# Mutating an antibody Fv against a rattlesnake fused toxin protein

The starting design was an antibody Fv, a pair of heavy and light variable domains, set against the fused toxin protein of Sistrurus catenatus edwardsii. All structures and binding effects described here were predicted by a model, and none is an experimental finding.

Target sequence: QDPPRFCSLPAETGECRGRIPRFYYNSASKQCEQFFYSGCGGNANNFETKDQCHYTCVEKPGVCPPRPQQQGQEGKNCENDWKCPGQQKCCRYRGKTECKDAVFEKFASTTRTPTSIGSTPVGSSVPT

Starting design: VH: QVQLQESGPGLVKPSETLSLTCTVSGFSSSTYEDHWVRQAPGKGLEWLGVIYSNGNTHYNTPFTSRLTISVDTSKNQFSLKLSSVTAADTAVYYCARSTPDSDYHWGQGTLVTVSS VL: EIVLTQSPDFQSVTPKEKVTITCRASQSVLNFLHWYQQKPDQSPKLLIKHASTLLSGIPSRFSGSGSGTDFTLTINSLEAEDAATYYCQQDYYNPITFGQGTKLEIK

Computed backbone of the complex, before any changes:
Amino acid sequence: QDPPRFCSLPAETGECRGRIPRFYYNSASKQCEQFFYSGCGGNANNFETKDQCHYTCVEKPGVCPPRPQQQGQEGKNCENDWKCPGQQKCCRYRGKTECKDAVFEKFASTTRTPTSIGSTPVGSSVPT
Amino acid sequence: QVQLQESGPGLVKPSETLSLTCTVSGFSSSTYEDHWVRQAPGKGLEWLGVIYSNGNTHYNTPFTSRLTISVDTSKNQFSLKLSSVTAADTAVYYCARSTPDSDYHWGQGTLVTVSS
Amino acid sequence: EIVLTQSPDFQSVTPKEKVTITCRASQSVLNFLHWYQQKPDQSPKLLIKHASTLLSGIPSRFSGSGSGTDFTLTINSLEAEDAATYYCQQDYYNPITFGQGTKLEIK
Repeated sequence: QDPPRFCSLPAETGECRGRIPRFYYNSASKQCEQFFYSGCGGNANNFETKDQCHYTCVEKPGVCPPRPQQQGQEGKNCENDWKCPGQQKCCRYRGKTECKDAVFEKFASTTRTPTSIGSTPVGSSVPT
Repeated sequence: QVQLQESGPGLVKPSETLSLTCTVSGFSSSTYEDHWVRQAPGKGLEWLGVIYSNGNTHYNTPFTSRLTISVDTSKNQFSLKLSSVTAADTAVYYCARSTPDSDYHWGQGTLVTVSS
Repeated sequence: EIVLTQSPDFQSVTPKEKVTITCRASQSVLNFLHWYQQKPDQSPKLLIKHASTLLSGIPSRFSGSGSGTDFTLTINSLEAEDAATYYCQQDYYNPITFGQGTKLEIK
């Protein structure tokens, strides 16, 4: 339906003295943008990397399945993942879009690891 | 001290519009969400919808055609209108205001009975 | 929409015993799961937010745990005033949803 509800929160710097580059989802631009976080306070719309923000607020997790062989298998036409029900993704095939169940490849699952991309979304490090 | 209070008629006739107002006092943050939740007698809690401080709304799917949530910021109030009511809409109606950190402040609730 | 399934629906409990209530979400809500207590003719009272954060003024016998899809509310050494209906709530996705409730009674 929609991205996680915290994706609509404004970027919140907090009341500490740090200047830490972080990312937030800007619902007006529909893109993840950088802001400088103070190191304390704030809200869950606060990510260490742009990819973490992107795969939380812009796209649903997982990847599109391989193109189906037959046209009679079409799903709902869609503009983006959030126009698809549940955990389905909006997939493009031969210039058409349709909602499909996500597949999770080794590379898609690693976008959420604790190293550079794949940690749990930042919500737990900023009180939500 | 944050306080929320529902007001409006306790009896509404079938097919008419249920109209409630929530008055908020003691709240100082500029970022919040205003919710309506209801509970039919003896049943669980049902979220109806929300209005964000920027004026955007989101209604629970069964209510999208009948529900309107609005605000009057000059009076620190937000309102519920539910059209075309039936006996199934008889419930205690709660208003609530939440912060981004999931602090929910609830009103006392008001019983609305739909009966001819 | 996220379905929250609580267990048990009902439990009759002797004072001083430990009570465990579970809430299972149909898909991950991370830690965006909150617990409420509701007594007859009262509004819901927030006990625990974000799975495990106890609200100010709530007795320390209440605790919460879990993340993702499986969550637990625990009452250590039940008191008579804890007789109530308990609800879990998720606010990770719209629509916001509640579990069906767990009613606790005193034996």

Numbering runs sequentially along each chain rather than following an antibody scheme. Binder residues are marked heavy or light, and all others belong to the target.

The Fv sat mainly over the target's N-terminal stretch. Target Arg5 formed a salt bridge with heavy Glu33, hydrogen-bonded with light Asp91, Tyr92 and Asn94 of CDR-L3, and lay against light Ile96. Light Phe32, Tyr92 and Tyr93 together covered target Pro3, Pro4 and Phe6. Heavy Pro100 met target Leu9, heavy Thr31 met Pro10, and heavy His58 hydrogen-bonded to Asp2. Elsewhere, light Gln27 hydrogen-bonded to target Gln87, and light Leu30 rested on Pro121 in the target's C-terminal tail.

Each variant was built on and compared with the reference, meaning the best design up to that point.

Variant 1. Carrying heavy Pro100Phe + light Asn94Glu, the modelled complex appeared far less stable than the reference. Heavy Pro100 had rested on Leu9, and light Asn94 had both hydrogen-bonded to Arg5 and lain along it. The variant could not be placed reliably, so its contacts are unknown. A bulky ring may have disrupted CDR-H3, or another acid may have upset the arrangement around Arg5. Neither mutation was kept.

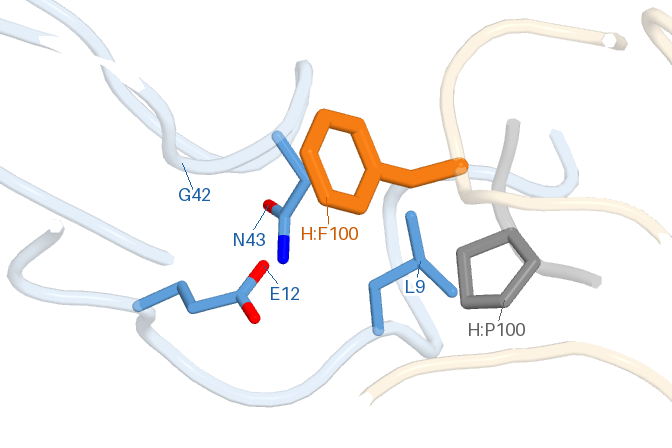
Heavy Pro100Phe with target Leu9, Glu12, Gly42 and Asn43, showing the old side chain in gray, the new one in orange and the target in blue. Dashes in these pictures mark polar contacts in a single prediction; only those that persist from model to model count as bonds in the text.

Variant 2. Given heavy Thr31Ser + heavy Tyr52Gln, the model expected improved binding, and this became the reference. The tyrosine had only grazed Arg5, whereas the glutamine hydrogen-bonded to Ser8. The smaller heavy Ser31 kept little contact with Pro10, and the hydrogen bonds from heavy His58 to Asp2 and light Asp91 to Arg5 disappeared. A flexible amide pairing with a hydroxyl plausibly outweighed those losses, though neither mutation was tested alone.

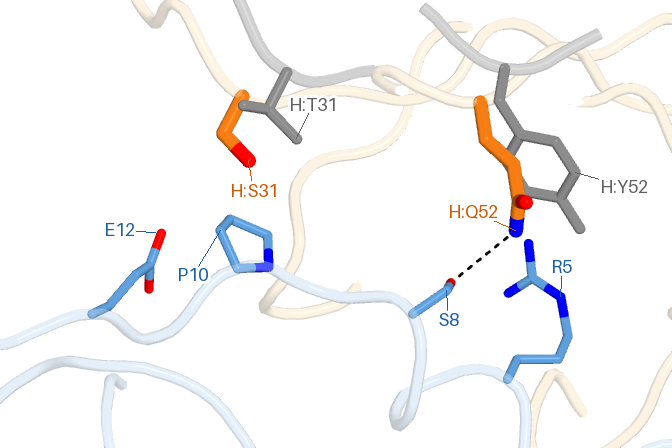
Heavy Thr31Ser + heavy Tyr52Gln with target Arg5, Ser8, Pro10 and Glu12.

Variant 3. For light Leu30Asn + light Ile96Val, the predicted verdict was probably detrimental, and the reference stood. Light Leu30, which by now lay against Ser119, gave way to an asparagine that touched and hydrogen-bonded to Thr115. The valine still met Arg5, and heavy Asp101 gained contact with Val122 and hydrogen bonds to Gly123. These contacts did not explain the likely decline.

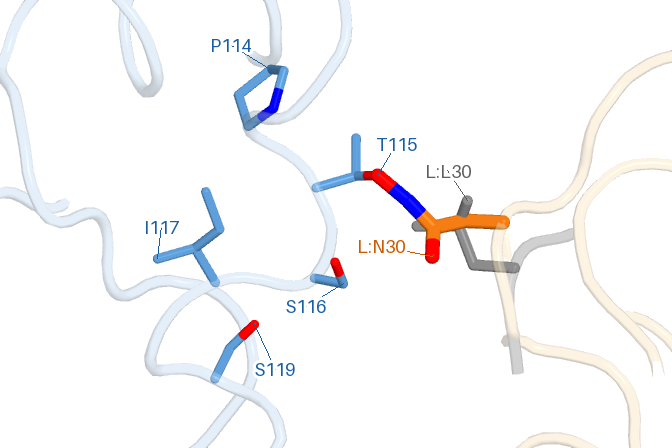
Light Leu30Asn with target Pro114, Thr115, Ser116, Ile117 and Ser119.

Variant 4. With light Gln27Tyr + light Tyr93Leu, the predicted complex looked less stable, and both mutations were dropped. Light Tyr93 had covered Gln1, Pro3 and Pro4, but leucine only skimmed Asp2 through Arg5. Light position 27 traded a faint contact with Gln1 for a hydrogen bond to Gln87, and the binder shifted, reaching Glu12, Ser124 and Ser125. Aromatic rings stack well against prolines, so losing that surface may have cost more than the additions returned.

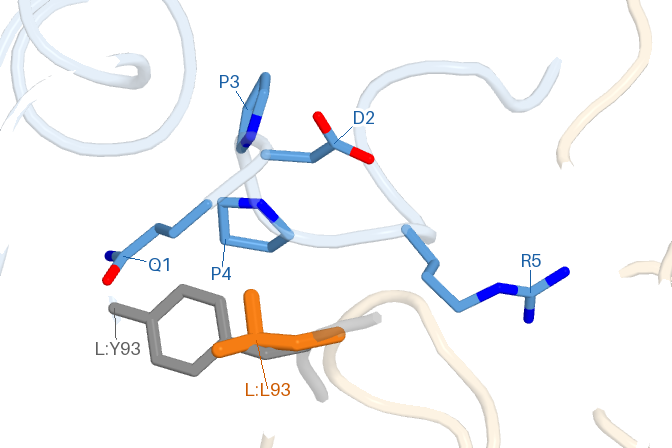
Light Tyr93Leu with target Gln1 through Arg5.

Variant 5. Given light Leu30Ile + light Tyr92Phe, binding was expected to diminish, so the reference was retained. Phenylalanine preserved the contacts with Pro4 and Phe6 and the backbone hydrogen bond to Arg5. Isoleucine kept Ser119 and added Gly118, while heavy His58 regained its bond to Asp2. The contacts revealed no clear loss, although the missing hydroxyl or the differently branched side chain could have mattered.

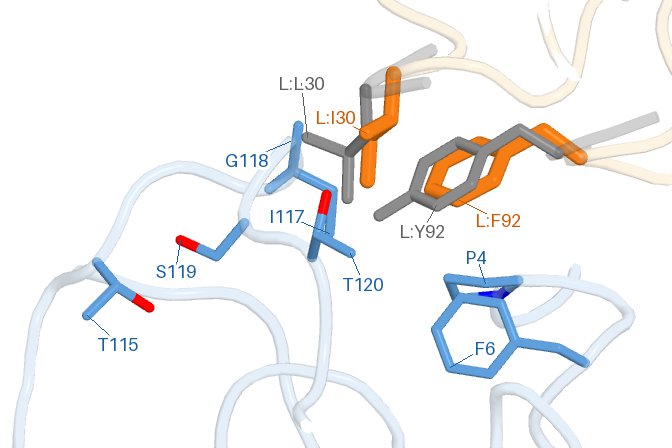
Light Leu30Ile + light Tyr92Phe with target residues including Pro4, Phe6, Gly118 and Ser119.

Variant 6. The computed verdict on heavy Ser53Gln + heavy Asp101Ser + light Leu30Asn was beneficial, and all three entered the reference. Neither heavy position touched the target consistently before or after, and light position 30 gave up its contact with Ser119. Direct contacts therefore offered no explanation. Removing a negative charge from CDR-H3 or altering loop shape might have helped indirectly.

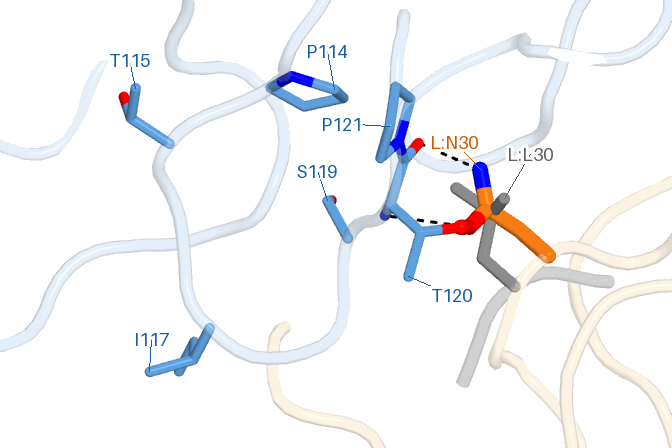
Light Leu30Asn with target Pro114, Thr115, Ile117 and Ser119 through Pro121.

Variant 7. Carrying light Asn31Tyr + light Tyr93Gln, the modelled complex appeared less stable, and the pair was discarded. Light position 31 exchanged one marginal contact, Ser119, for another, Ala44. Light Gln93 hydrogen-bonded to Gln1 but no longer covered Pro3 and Pro4, while the heavy chain gained contacts with Pro10 and Glu12. As in variant 4, the decline accompanied removal of light Tyr93, suggesting that these prolines favored a broad ring.

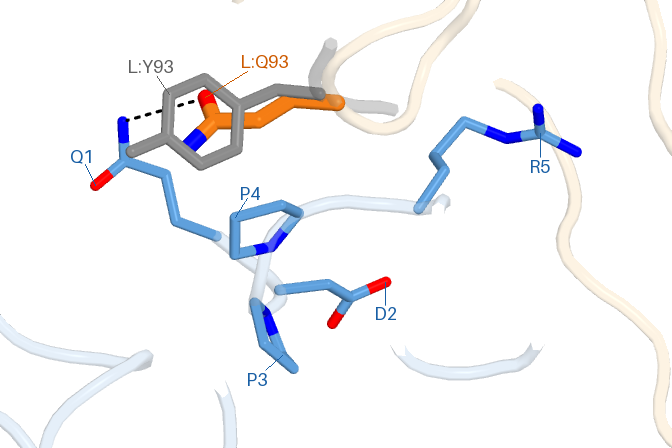
Light Tyr93Gln with target Gln1 through Arg5.

Variant 8. Given light Gln27Ser + light Asn31Tyr, the model expected slightly diminished binding, and neither was kept. Serine lost the glutamine's faint contact with Gln1. Where light Asn31 had brushed Ser119, tyrosine hydrogen-bonded to it and lay against Thr120 and Pro121. The binder moved and also picked up Pro10 and Thr128. A tail rich in serine, threonine and proline is likely to be flexible, so holding it may have brought little net benefit.

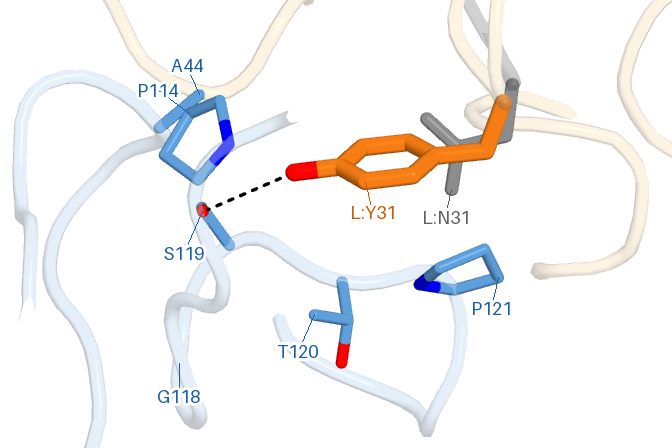
Light Asn31Tyr with target Ala44, Pro114 and Gly118 through Pro121.

Variant 9. Light Leu55Gln + light Ile96Val was predicted to be inconsequential, leaving the reference unchanged. Light position 55 made no lasting target contact with either side chain. Valine, one carbon smaller than isoleucine, still lay against Arg5, which may explain why it was tolerated. The binder shifted, and new hydrogen bonds from light Gln27 to Gln87 and light Asn30 to the Ile117 backbone came with no overall gain.

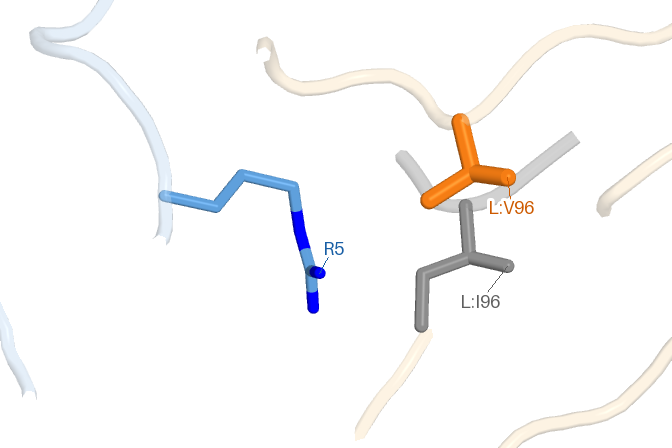
Light Ile96Val with target Arg5.

Variant 10. With heavy Ser31Thr + light Asn30Ile, the computed complex appeared about as stable as the reference, which stayed in place. Restoring threonine's methyl group firmed up the contact with Pro10, and isoleucine reached Ile117 where asparagine had lacked a consistent partner. Further tail contacts formed at Ser119, Pro121 and Val122. The result hinted that heavy Tyr52Gln had been the more useful half of variant 2.

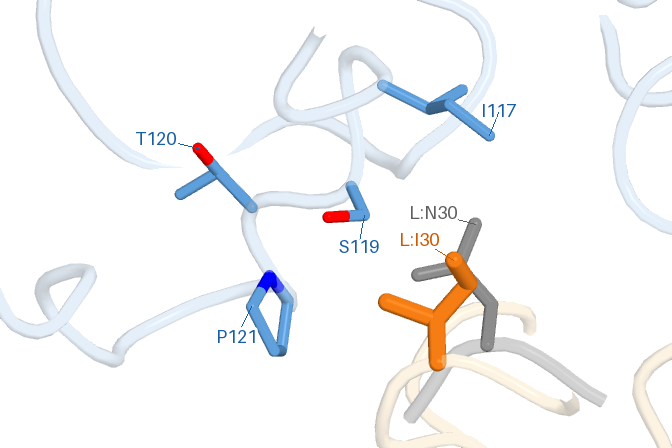
Light Asn30Ile with target Ile117, Ser119, Thr120 and Pro121.

Variant 11. Given light Gln27His + light Asn30Val, expected binding was essentially unaltered, and the pair was not adopted. Histidine lost the slight contact with Gln1, while valine brought the previously unengaged light position 30 against Thr113 and Pro114. Heavy Ser101 reached Ile117, and light His50 hydrogen-bonded to Ser116. The tail had changed partners again, as a segment without one preferred placement might.

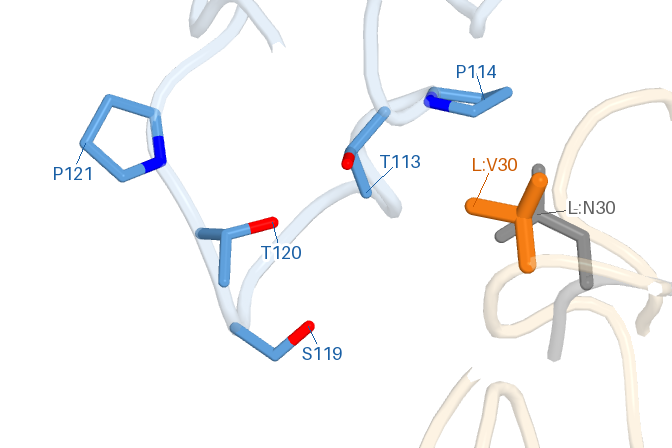
Light Asn30Val with target Thr113, Pro114 and Ser119 through Pro121.

Variant 12. For light Tyr92Gln + light Ile96Asp, the predicted verdict was strongly detrimental, and both were rejected. The tyrosine had covered Pro4 and Phe6 while pairing its backbone with that of Arg5, and the isoleucine had supported Arg5. No dependable binding arrangement emerged for the variant. Although aspartate can pair with arginine, burying a charge is costly without the right geometry. That cost, the loss of the ring, or both may have undone the interface.

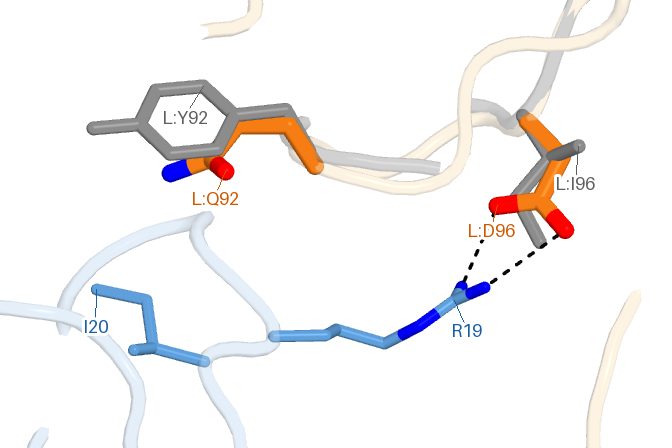
Light Tyr92Gln + light Ile96Asp with target Arg19 and Ile20, the old binder superimposed on the new placement.

Variant 13. Carrying heavy Ser98Trp + light Leu55Gln, the modelled complex appeared slightly more stable and became the reference. Heavy Ser98 had had no regular partner on the target, whereas tryptophan lay against Leu9. The binder shifted and heavy Pro100 left Leu9, so one nonpolar contact replaced another, perhaps explaining the small gain. Light position 55 still made no lasting contact. Since its mutation had also appeared in the neutral variant 9, tryptophan was the likelier contributor.

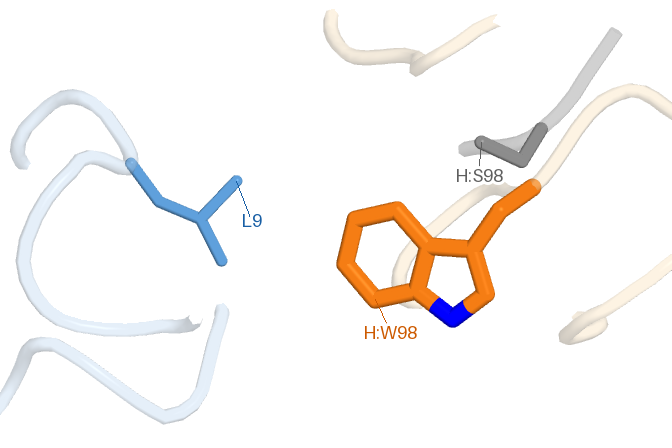
Heavy Ser98Trp with target Leu9.

Variant 14. Given heavy Thr99Ser + light Ile96Val, the model expected much the same binding, and neither was carried forward. Neither residue at heavy position 99 engaged the target consistently, and valine again preserved the contact with Arg5. The binder shifted and light Asp91 recovered its backbone hydrogen bond to Arg5, without a net benefit.

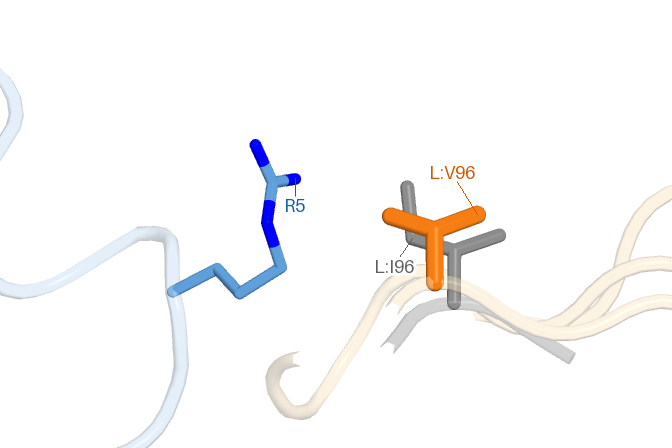
Light Ile96Val beside target Arg5.

The best design overall was variant 13, which carried heavy Thr31Ser + Tyr52Gln + Ser53Gln + Ser98Trp + Asp101Ser and light Leu30Asn + Leu55Gln. It was predicted to bind far better than the starting design, with moderate confidence in the modelled interface.

Final design: VH: QVQLQESGPGLVKPSETLSLTCTVSGFSSSSYEDHWVRQAPGKGLEWLGVIQQNGNTHYNTPFTSRLTISVDTSKNQFSLKLSSVTAADTAVYYCARWTPSSDYHWGQGTLVTVSS VL: EIVLTQSPDFQSVTPKEKVTITCRASQSVNNFLHWYQQKPDQSPKLLIKHASTLQSGIPSRFSGSGSGTDFTLTINSLEAEDAATYYCQQDYYNPITFGQGTKLEIK

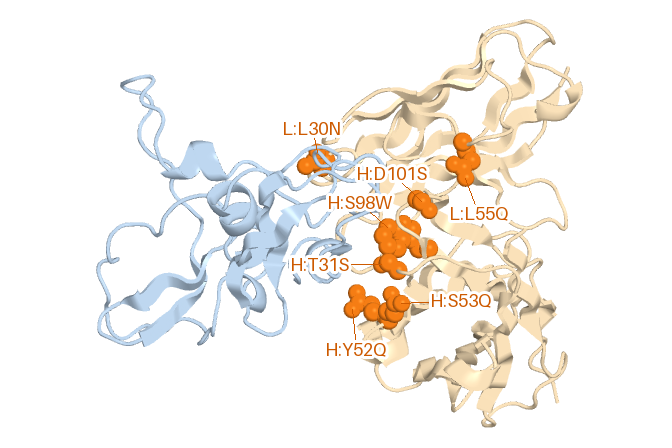
The whole final complex, with the target in pale blue, the binder in pale orange and side chains that differ from the start as orange spheres.

For this target, the predictions favored a binder built around Arg5, with an acid at heavy Glu33 for its charge, a neutral amide at light Asn94, a backbone hydrogen bond from light Tyr92 and nonpolar support from light Ile96, where valine was usually tolerated. They favored aromatic cover next to it: light Tyr93 over Gln1, Pro3 and Pro4, light Tyr92 over Pro4 and Phe6, and light Phe32 against Phe6 and Ala44. On the heavy side, the preferred design offered a hydrogen-bonding amide to Ser8 from heavy Gln52, a large ring to Leu9 from heavy Trp98, and heavy Pro100 against Asn43.

The predictions disfavored variants that replaced either CDR-L3 tyrosine, put an acid at light 94 or 96, or placed phenylalanine at heavy 100 or tyrosine at light 31, although each change was tested only alongside another. Added contacts with the C-terminal tail brought no predicted improvement, so the modelling favored a close fit to the target's N-terminal stretch over a wider footprint.